# A Minibinder for a GNAT Family N-Acetyltransferase

The starting design is an 82-residue helical minibinder that lies across helices and loops of its target, a GNAT family N-acetyltransferase from Alphaproteobacteria. All structures and changes in binding described here are computed, not measured.

Target: MDHPEARPATTADLPEVHALIESAYRGDTAKAGWTHEADLLEGPRTSLEALEAILGNPDELLLLFRDGSAIIGCVHLTRLSATSAYFGLLTVQPGRQSGGLGKHIIATAEREAMRRFGARTMELSVVSQRPELIAYYTRRGYIETGDMKPFPIPLDPPFFLAVMRKPLENTI

Starting design: MSLSPREQAFLIFYLVKRSPKGAKSKEVQRYAEERGIDANDPDQVYDALFDEMGNEMELMFEAKRKSPKFQKAVEEVEKELQ

The two are predicted to dock like this:
Amino acid sequence: MDHPEARPATTADLPEVHALIESAYRGDTAKAGWTHEADLLEGPRTSLEALEAILGNPDELLLLFRDGSAIIGCVHLTRLSATSAYFGLLTVQPGRQSGGLGKHIIATAEREAMRRFGARTMELSVVSQRPELIAYYTRRGYIETGDMKPFPIPLDPPFFLAVMRKPLENTI
Amino acid sequence: MSLSPREQAFLIFYLVKRSPKGAKSKEVQRYAEERGIDANDPDQVYDALFDEMGNEMELMFEAKRKSPKFQKAVEEVEKELQ
């Protein structure tokens, strides 16, 4: 089973992409706790204005993954420097048993960052209190740098973002 | 029990992470069989969960586990594992 090719988002796509991202944070959960933690996840979250700003910025890219006409995944790429890129907002439609869609999106983001931004390093940030997610990225070749960033909103207990990096290699 | 796909993913995550016998549950066993992975290898289960539900699943886990619907589902599975 082949995974979908990535395609840059257009303005017309944004309502559907916004709904997909919102479903990742809001599902069937009530308001308690969920809203604040969802708002603190990495990258722009939950507003059409934030998504529109991505489309207008030549150093950013919102990639979409489709099954037929439906958007089933997305990822946000940012150029950090001439040689480094960052990805966030990795979103997968819930309930798909396609096996490896998240892995496919990550690999695609890495290739597109090399192709579009000339990136030789990819960076991401992960909530440091989530060791299973850190391990997931470690299995994909990411290494914790030791750098930590605070959450934008203070929590009790406080959350931090662990910075991870991966050298990107040109494998054709 | 009628759980959404995201609620089912959180249940699988909880059972593998926090429940001493959770990997032996019919829920985790079925999840693993459907994907051809080893239910007794947490890393294979976590890979599948993150690949299918995205990065945000684990971050939201702590908030979701407070839900009465989720707590009831966990209790039912753990009673079967006794």
């Amino acid at each position: 089973m082949d995974h979908p090719e990535a395609r840059p988002a257009t303005t017309a796509d944004l309502p559907e992409v916004h709904a997909l991202i919102e479903s990742a944070y809001r599902g069937d959960t009530a308001k308690a706790g969920w809203t604040h933690e969802a708002d603190l996840l990495e990258g722009p979250r939950t507003s059409l204005e934030a998504l529109e700003a991505i489309l207008g910025n030549p150093d950013e890219l919102l990639l979409l993954f489709r099954d037929g006409s439906a958007i089933i995944g997305c990822v946000h790429l940012t150029r950090l420097s001439a040689t480094s890129a960052y990805f966030g907002l990795l979103t997968v439609q819930p309930g798909r048993q396609s096996g490896g869609l998240g892995k496919h999106i990550i690999a695609t983001a890495e290739r597109e960052a090399m192709r579009r931004f000339g990136a030789r390093t990819m960076e991401l940030s992960v909530v440091s209190q989530r060791p299973e997610l850190i391990a997931y990225y470690t299995r994909r070749g990411y290494i914790e740098t030791g750098d930590m960033k605070p959450f934008p909103i203070p929590l009790d207990p406080p959350f931090f973002l662990a910075v991870m990096r991966k050298p990107l290699e040109n494998t054709i | 029990m009628s759980l959404s796909p995201r609620e089912q993913a959180f249940l699988i995550f909880y059972l593998v992470k926090r429940s001493p016998k959770g990997a032996k549950s019919k829920e985790v066993q079925r999840y693993a069989e459907e994907r051809g992975i080893d239910a007794n290898d947490p890393d294979q289960v976590y890979d599948a969960l993150f690949d299918e539900m995205g990065n945000e699943m684990e971050l939201m886990f702590e908030a979701k586990r407070k839900s009465p619907k989720f707590q009831k589902a966990v209790e039912e599975v753990e009673k079967e594992l006794q």

The binder's helix 3 runs along the target's Glu132 to Arg140 stretch and reaches its Gly100 to Lys103 segment. Helix 4 rests against target Tyr25 and Trp34, while helices 1 and 2 touch the loop spanning target Pro94 to Gln97. Every swap is in the binder, and each trial modifies the running best, initially this design.

## Helices 3 to 5 and the loop at position 55

Problem 1. Should the Glu56 to Ala variant be considered a predicted downgrade from the running best?

Solution. Yes, a large one. Glu56, in helix 4, leans on target Tyr25, and with alanine no reliable pose emerges. The longer side chain may help seat the helix in this particular design.

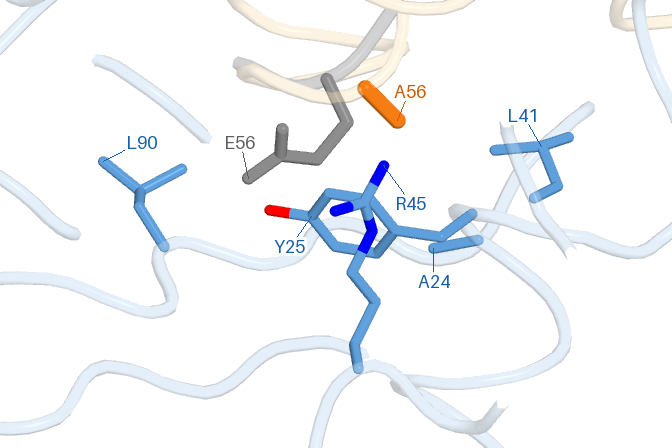
Glu56 to Ala near target Tyr25 and Ala24, with the old side chain gray, the new one orange and target residues blue. The close-ups each come from a single predicted structure, whose polar contacts are dashed; the text goes by what most predictions agree on, which may be fewer bonds.

Problem 2. How does predicted binding shift, if at all, with Asn55 to Phe?

Solution. It shifts downward. Loop residue Asn55 touches target Leu133 and Tyr137 and hydrogen-bonds to the latter. Phenylalanine keeps only the Leu133 contact, and the binder also loses touch points at its Glu34 and Ala63. A bulky, nonpolar ring probably suits this spot poorly.

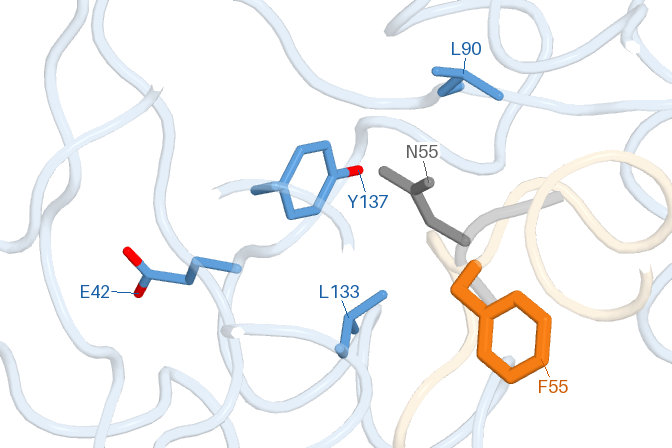
Asn55 to Phe near target Leu90, Leu133 and Tyr137.

Problem 3. What would you expect Phe70 to Leu to do to the strength of binding?

Solution. Probably weaken it greatly, as the variant has no dependable modelled pose. Phe70, in helix 5, makes no lasting target contact, so the interface offers no explanation. The ring may support the binder's own fold.

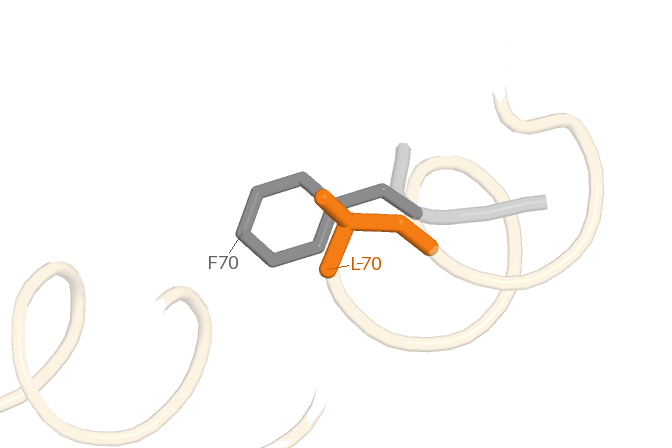
Phe70 to Leu, overlaid on the earlier pose, with no target residue close enough to draw.

Problem 4. Say whether combining Asp43 to Glu, Met53 to Tyr and Lys64 to Met raises predicted binding.

Solution. It doesn't; it lowers it sharply, leaving the binder's placement uncertain. In helix 3, Asp43 forms a salt bridge with target Arg139 and Met53 touches target Pro94. In helix 4, Lys64 pairs with target Asp28 and rests on Trp34. The swaps lengthen an acid, add bulk and remove a charge, and any could be responsible.

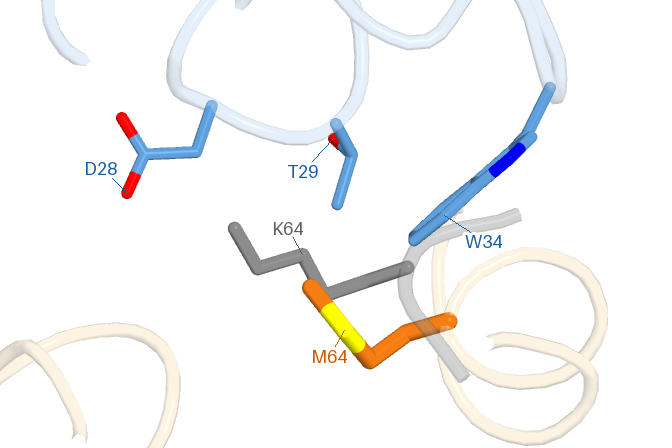
Lys64 to Met near target Asp28, Thr29 and Trp34.

Problem 5. Is Asp47 to Trp with Met53 to Leu a predicted downgrade?

Solution. Yes, a severe one, with no convincing pose. Asp47, in helix 3, pairs with target Arg139 and Arg140, whose charges tryptophan cannot balance. That is a plausible cause, though the swap at Met53, against target Pro94, may contribute.

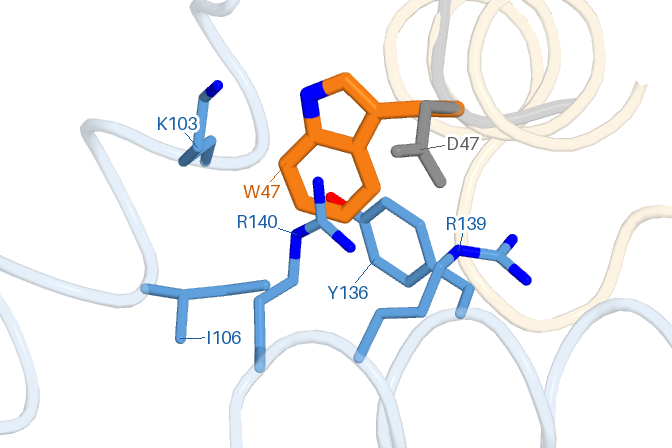
Asp47 to Trp, overlaid on the earlier pose, near target Tyr136, Arg139 and Arg140.

Problem 6. Which way, if any, does predicted binding move with Asn55 to Asp, Glu56 to Ala and Phe61 to Tyr?

Solution. It moves upward, and all three swaps enter the running best. Asp55 leaves target Leu133 and Tyr137 to nestle against Leu90 and hydrogen-bond with its backbone. Ala56 still touches target Tyr25, while position 61, in helix 4, makes no persistent contact either way. Binder Tyr46 gains packing on target Leu133 and Tyr136, and binder Arg18 replaces Lys17 as partner to target Glu132. No swap can claim sole credit, but Ala56 evidently fares differently in company than alone.

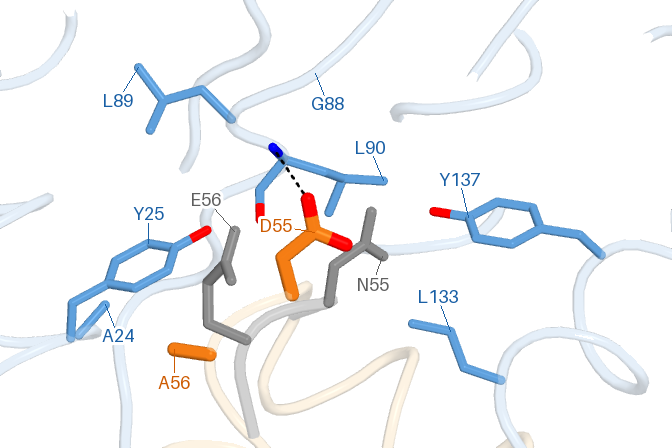
Asn55 to Asp and Glu56 to Ala near target Tyr25, Leu90, Leu133 and Tyr137.

## Helix 1 and the loop after it

Problem 7. What should Ala9 to Lys with Ser19 to Asn do to binding, if anything?

Solution. Probably strengthen it, and the running best takes on both. Ala9 makes no stable target contact, whereas the long lysine hydrogen-bonds to the backbone of target Arg96. Loop position 19 stays off the interface. The new bond is an appealing explanation, but the swaps are not tested separately.

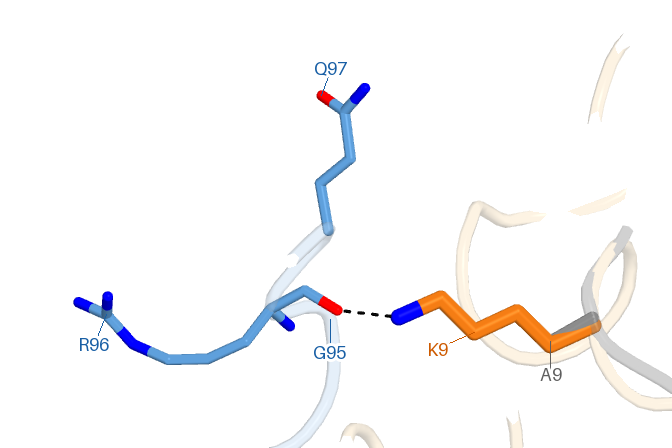
Ala9 to Lys near target Gly95, Arg96 and Gln97.

Problem 8. Say whether Lys9 to Tyr with Arg18 to Tyr raises predicted binding.

Solution. It doesn't; it lowers it steeply. Tyr9 keeps the bond to target Arg96 and adds packing on Pro94 and Gly95. Tyr18, however, gives up the salt bridge to target Glu132, which binder Lys17 resumes. Binder Tyr46 also loses its hold on target Leu133 and Tyr136, perhaps outweighing the added packing.

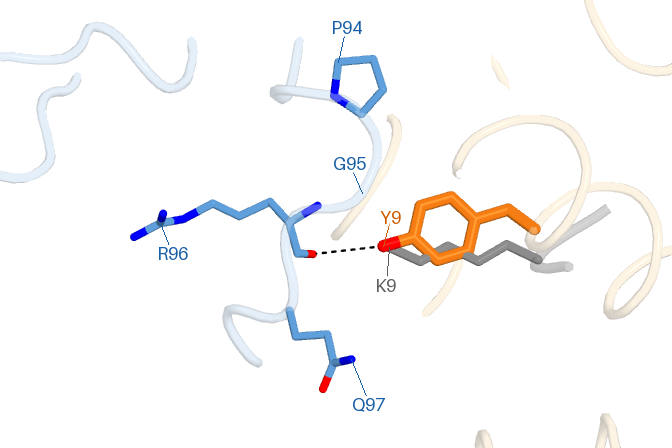
Lys9 to Tyr near target Pro94, Gly95 and Arg96.

## The central contacts of helices 3 and 4

Problem 9. Should Asp47 to Thr with Phe50 to Leu count as a predicted downgrade?

Solution. Yes, a major one, and no trustworthy pose is found. Threonine lacks the charge Asp47 offers target Arg139 and Arg140. Leucine is smaller than Phe50, which covers target Leu90, Leu133 and Tyr136. Either loss could unseat helix 3.

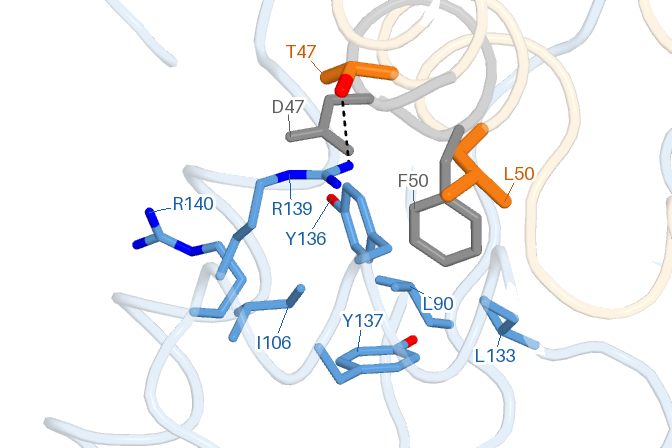
Asp47 to Thr and Phe50 to Leu near target Leu90, Leu133, Tyr136, Arg139 and Arg140.

Problem 10. How does predicted binding respond to Asp51 to Glu, Asp55 to Glu and Leu59 to Ile?

Solution. It falls a long way. Glu51 retains most of the aspartate's contacts around target Gly102, Lys103 and Tyr136. Glu55 trades backbone bonds with target Leu89 and Leu90 for a bond to Tyr137. Ile59 leaves target Tyr25 for Ala38, Leu41 and Arg130, and binder Glu58 loses its salt bridge to Arg130. Short acids may fit these backbone sites better, though the isoleucine could also be at fault.

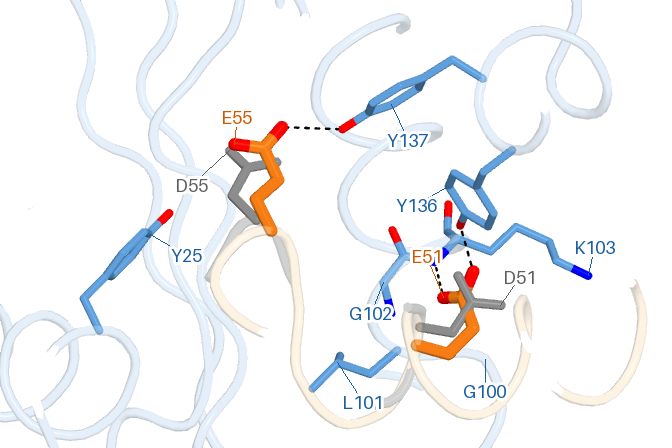
Asp51 to Glu and Asp55 to Glu near target Gly102, Lys103, Tyr136 and Tyr137.

## Helix 2 and the ends of helices 3 and 4

Problem 11. What effect on binding would you expect from Glu27 to Ile?

Solution. Probably a strengthening, so Ile27 joins the running best. Neither residue at this helix 2 position has a lasting target contact. Binder Asp51 gains a salt bridge with target Lys103, but that also appears in trials 2 and 8, so the contacts leave the gain largely unexplained.

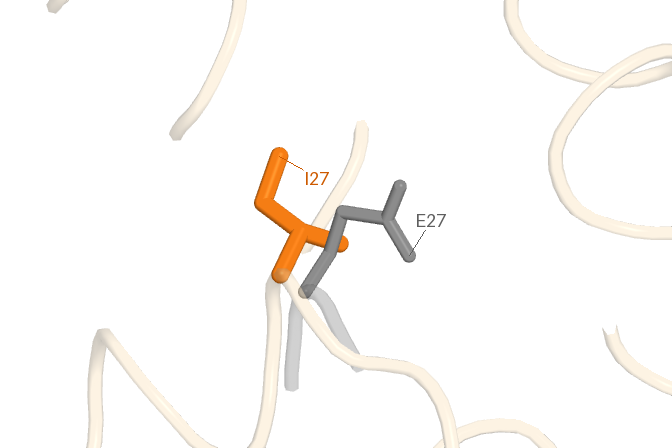
Glu27 to Ile, with no target residue near enough to show.

Problem 12. Say whether Glu52 to Pro, Glu58 to Lys and Ala63 to Asn together raise predicted binding.

Solution. They don't; they lower it drastically, and the pose becomes unreliable. Glu52 touches target Gln97, and proline may distort helix 3 there. Glu58 pairs with target Arg130, which lysine would repel, despite the nearby target Glu132. Ala63 has no regular contact by now. The blame cannot be divided.

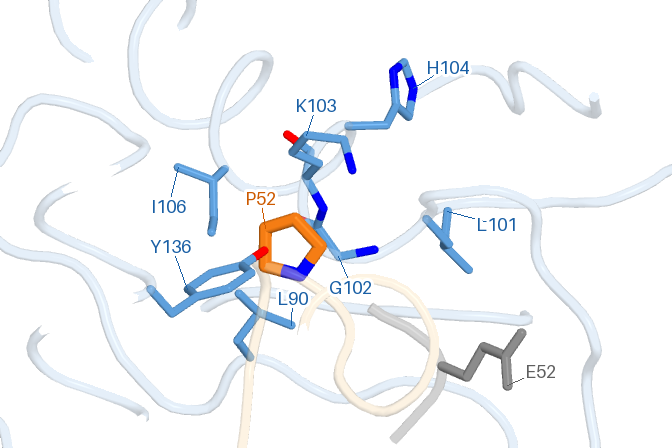
Glu52 to Pro, overlaid on the earlier pose, near target Leu101, Gly102 and Lys103.

Problem 13. Is Arg35 to Thr a predicted downgrade from the running best?

Solution. Yes, a large one. Arg35, in helix 2, lies against target Gln97, a contact the short threonine loses. The salt bridge from binder Asp51 to target Lys103 also disappears. Arginine's reach probably helps steady this edge.

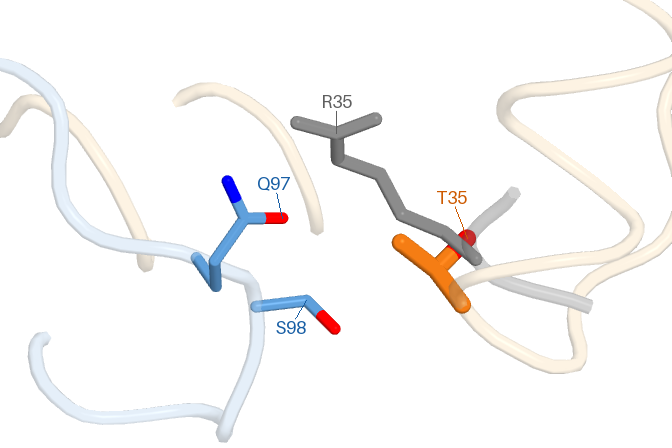
Arg35 to Thr near target Gln97 and Ser98.

## Contacts with the target's backbone

Problem 14. How does predicted binding shift, if at all, with Lys9 to Ala and Asp55 to Gly?

Solution. It shifts downward. Ala9 loses the bond to target Arg96. Gly55 keeps the backbone-to-backbone bond with target Leu90 but loses the aspartate's other contacts with Leu89 and Leu90. The binder repositions, and its Ala56 leaves target Ala24 and Tyr25. One or both side chains probably help fix the pose.

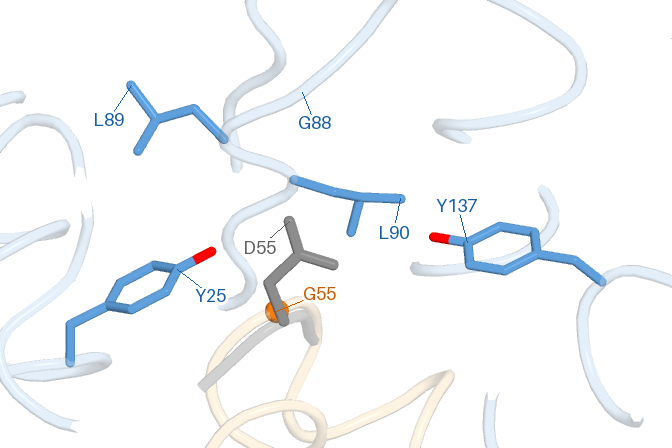
Asp55 to Gly near target Gly88, Leu89 and Leu90.

Problem 15. What would you expect Tyr46 to Phe to do to binding?

Solution. Probably weaken it. Tyr46, in helix 3, sits against target Glu132, Leu133 and Tyr136 and hydrogen-bonds to the Leu133 backbone. Phenylalanine keeps only the Glu132 contact, and a new salt bridge from binder Glu62 to target Arg130 does not compensate. The hydroxyl appears to hold the ring in place.

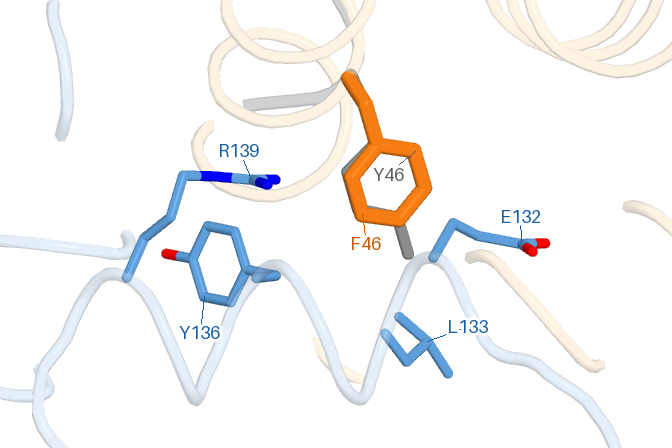
Tyr46 to Phe near target Glu132, Leu133 and Tyr136.

## What this target wants

The overall best comes from trial 11 and carries Lys9, Asn19, Ile27, Asp55, Ala56 and Tyr61. It has a confidently modelled interface and is predicted to bind far better than the start.

Final design: MSLSPREQKFLIFYLVKRNPKGAKSKIVQRYAEERGIDANDPDQVYDALFDEMGDAMELMYEAKRKSPKFQKAVEEVEKELQ

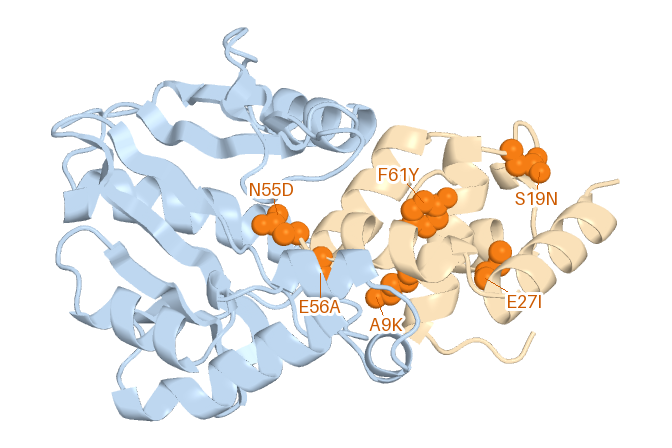
The final complex, with the target pale blue, the binder pale orange and side chains that differ from the start as orange spheres.

The predictions favor a helix 3 that sets acids, Asp43 and Asp47, against target Arg139 and Arg140, and aromatic rings, Tyr46 and Phe50, against target Leu133 and Tyr136. Short acids at binder positions 51 and 55 meet the target's backbone around Gly102 and Leu90. At the edges, binder Lys9 reaches target Arg96, Arg35 rests on target Gln97, and Glu58 pairs with target Arg130, while binder Ala56, Leu59 and Met60 give nonpolar cover to target Tyr25.

Single swaps argue against removing the Tyr46 hydroxyl, shortening Arg35, placing phenylalanine at 55 or replacing Phe70 with leucine. Grouped swaps warn, less firmly, against neutralizing, reversing or lengthening the interface acids at 43, 47, 51, 55 and 58. Positions away from the target, such as binder Ile27, also affect predicted binding, and a swap's effect can depend on the others made with it.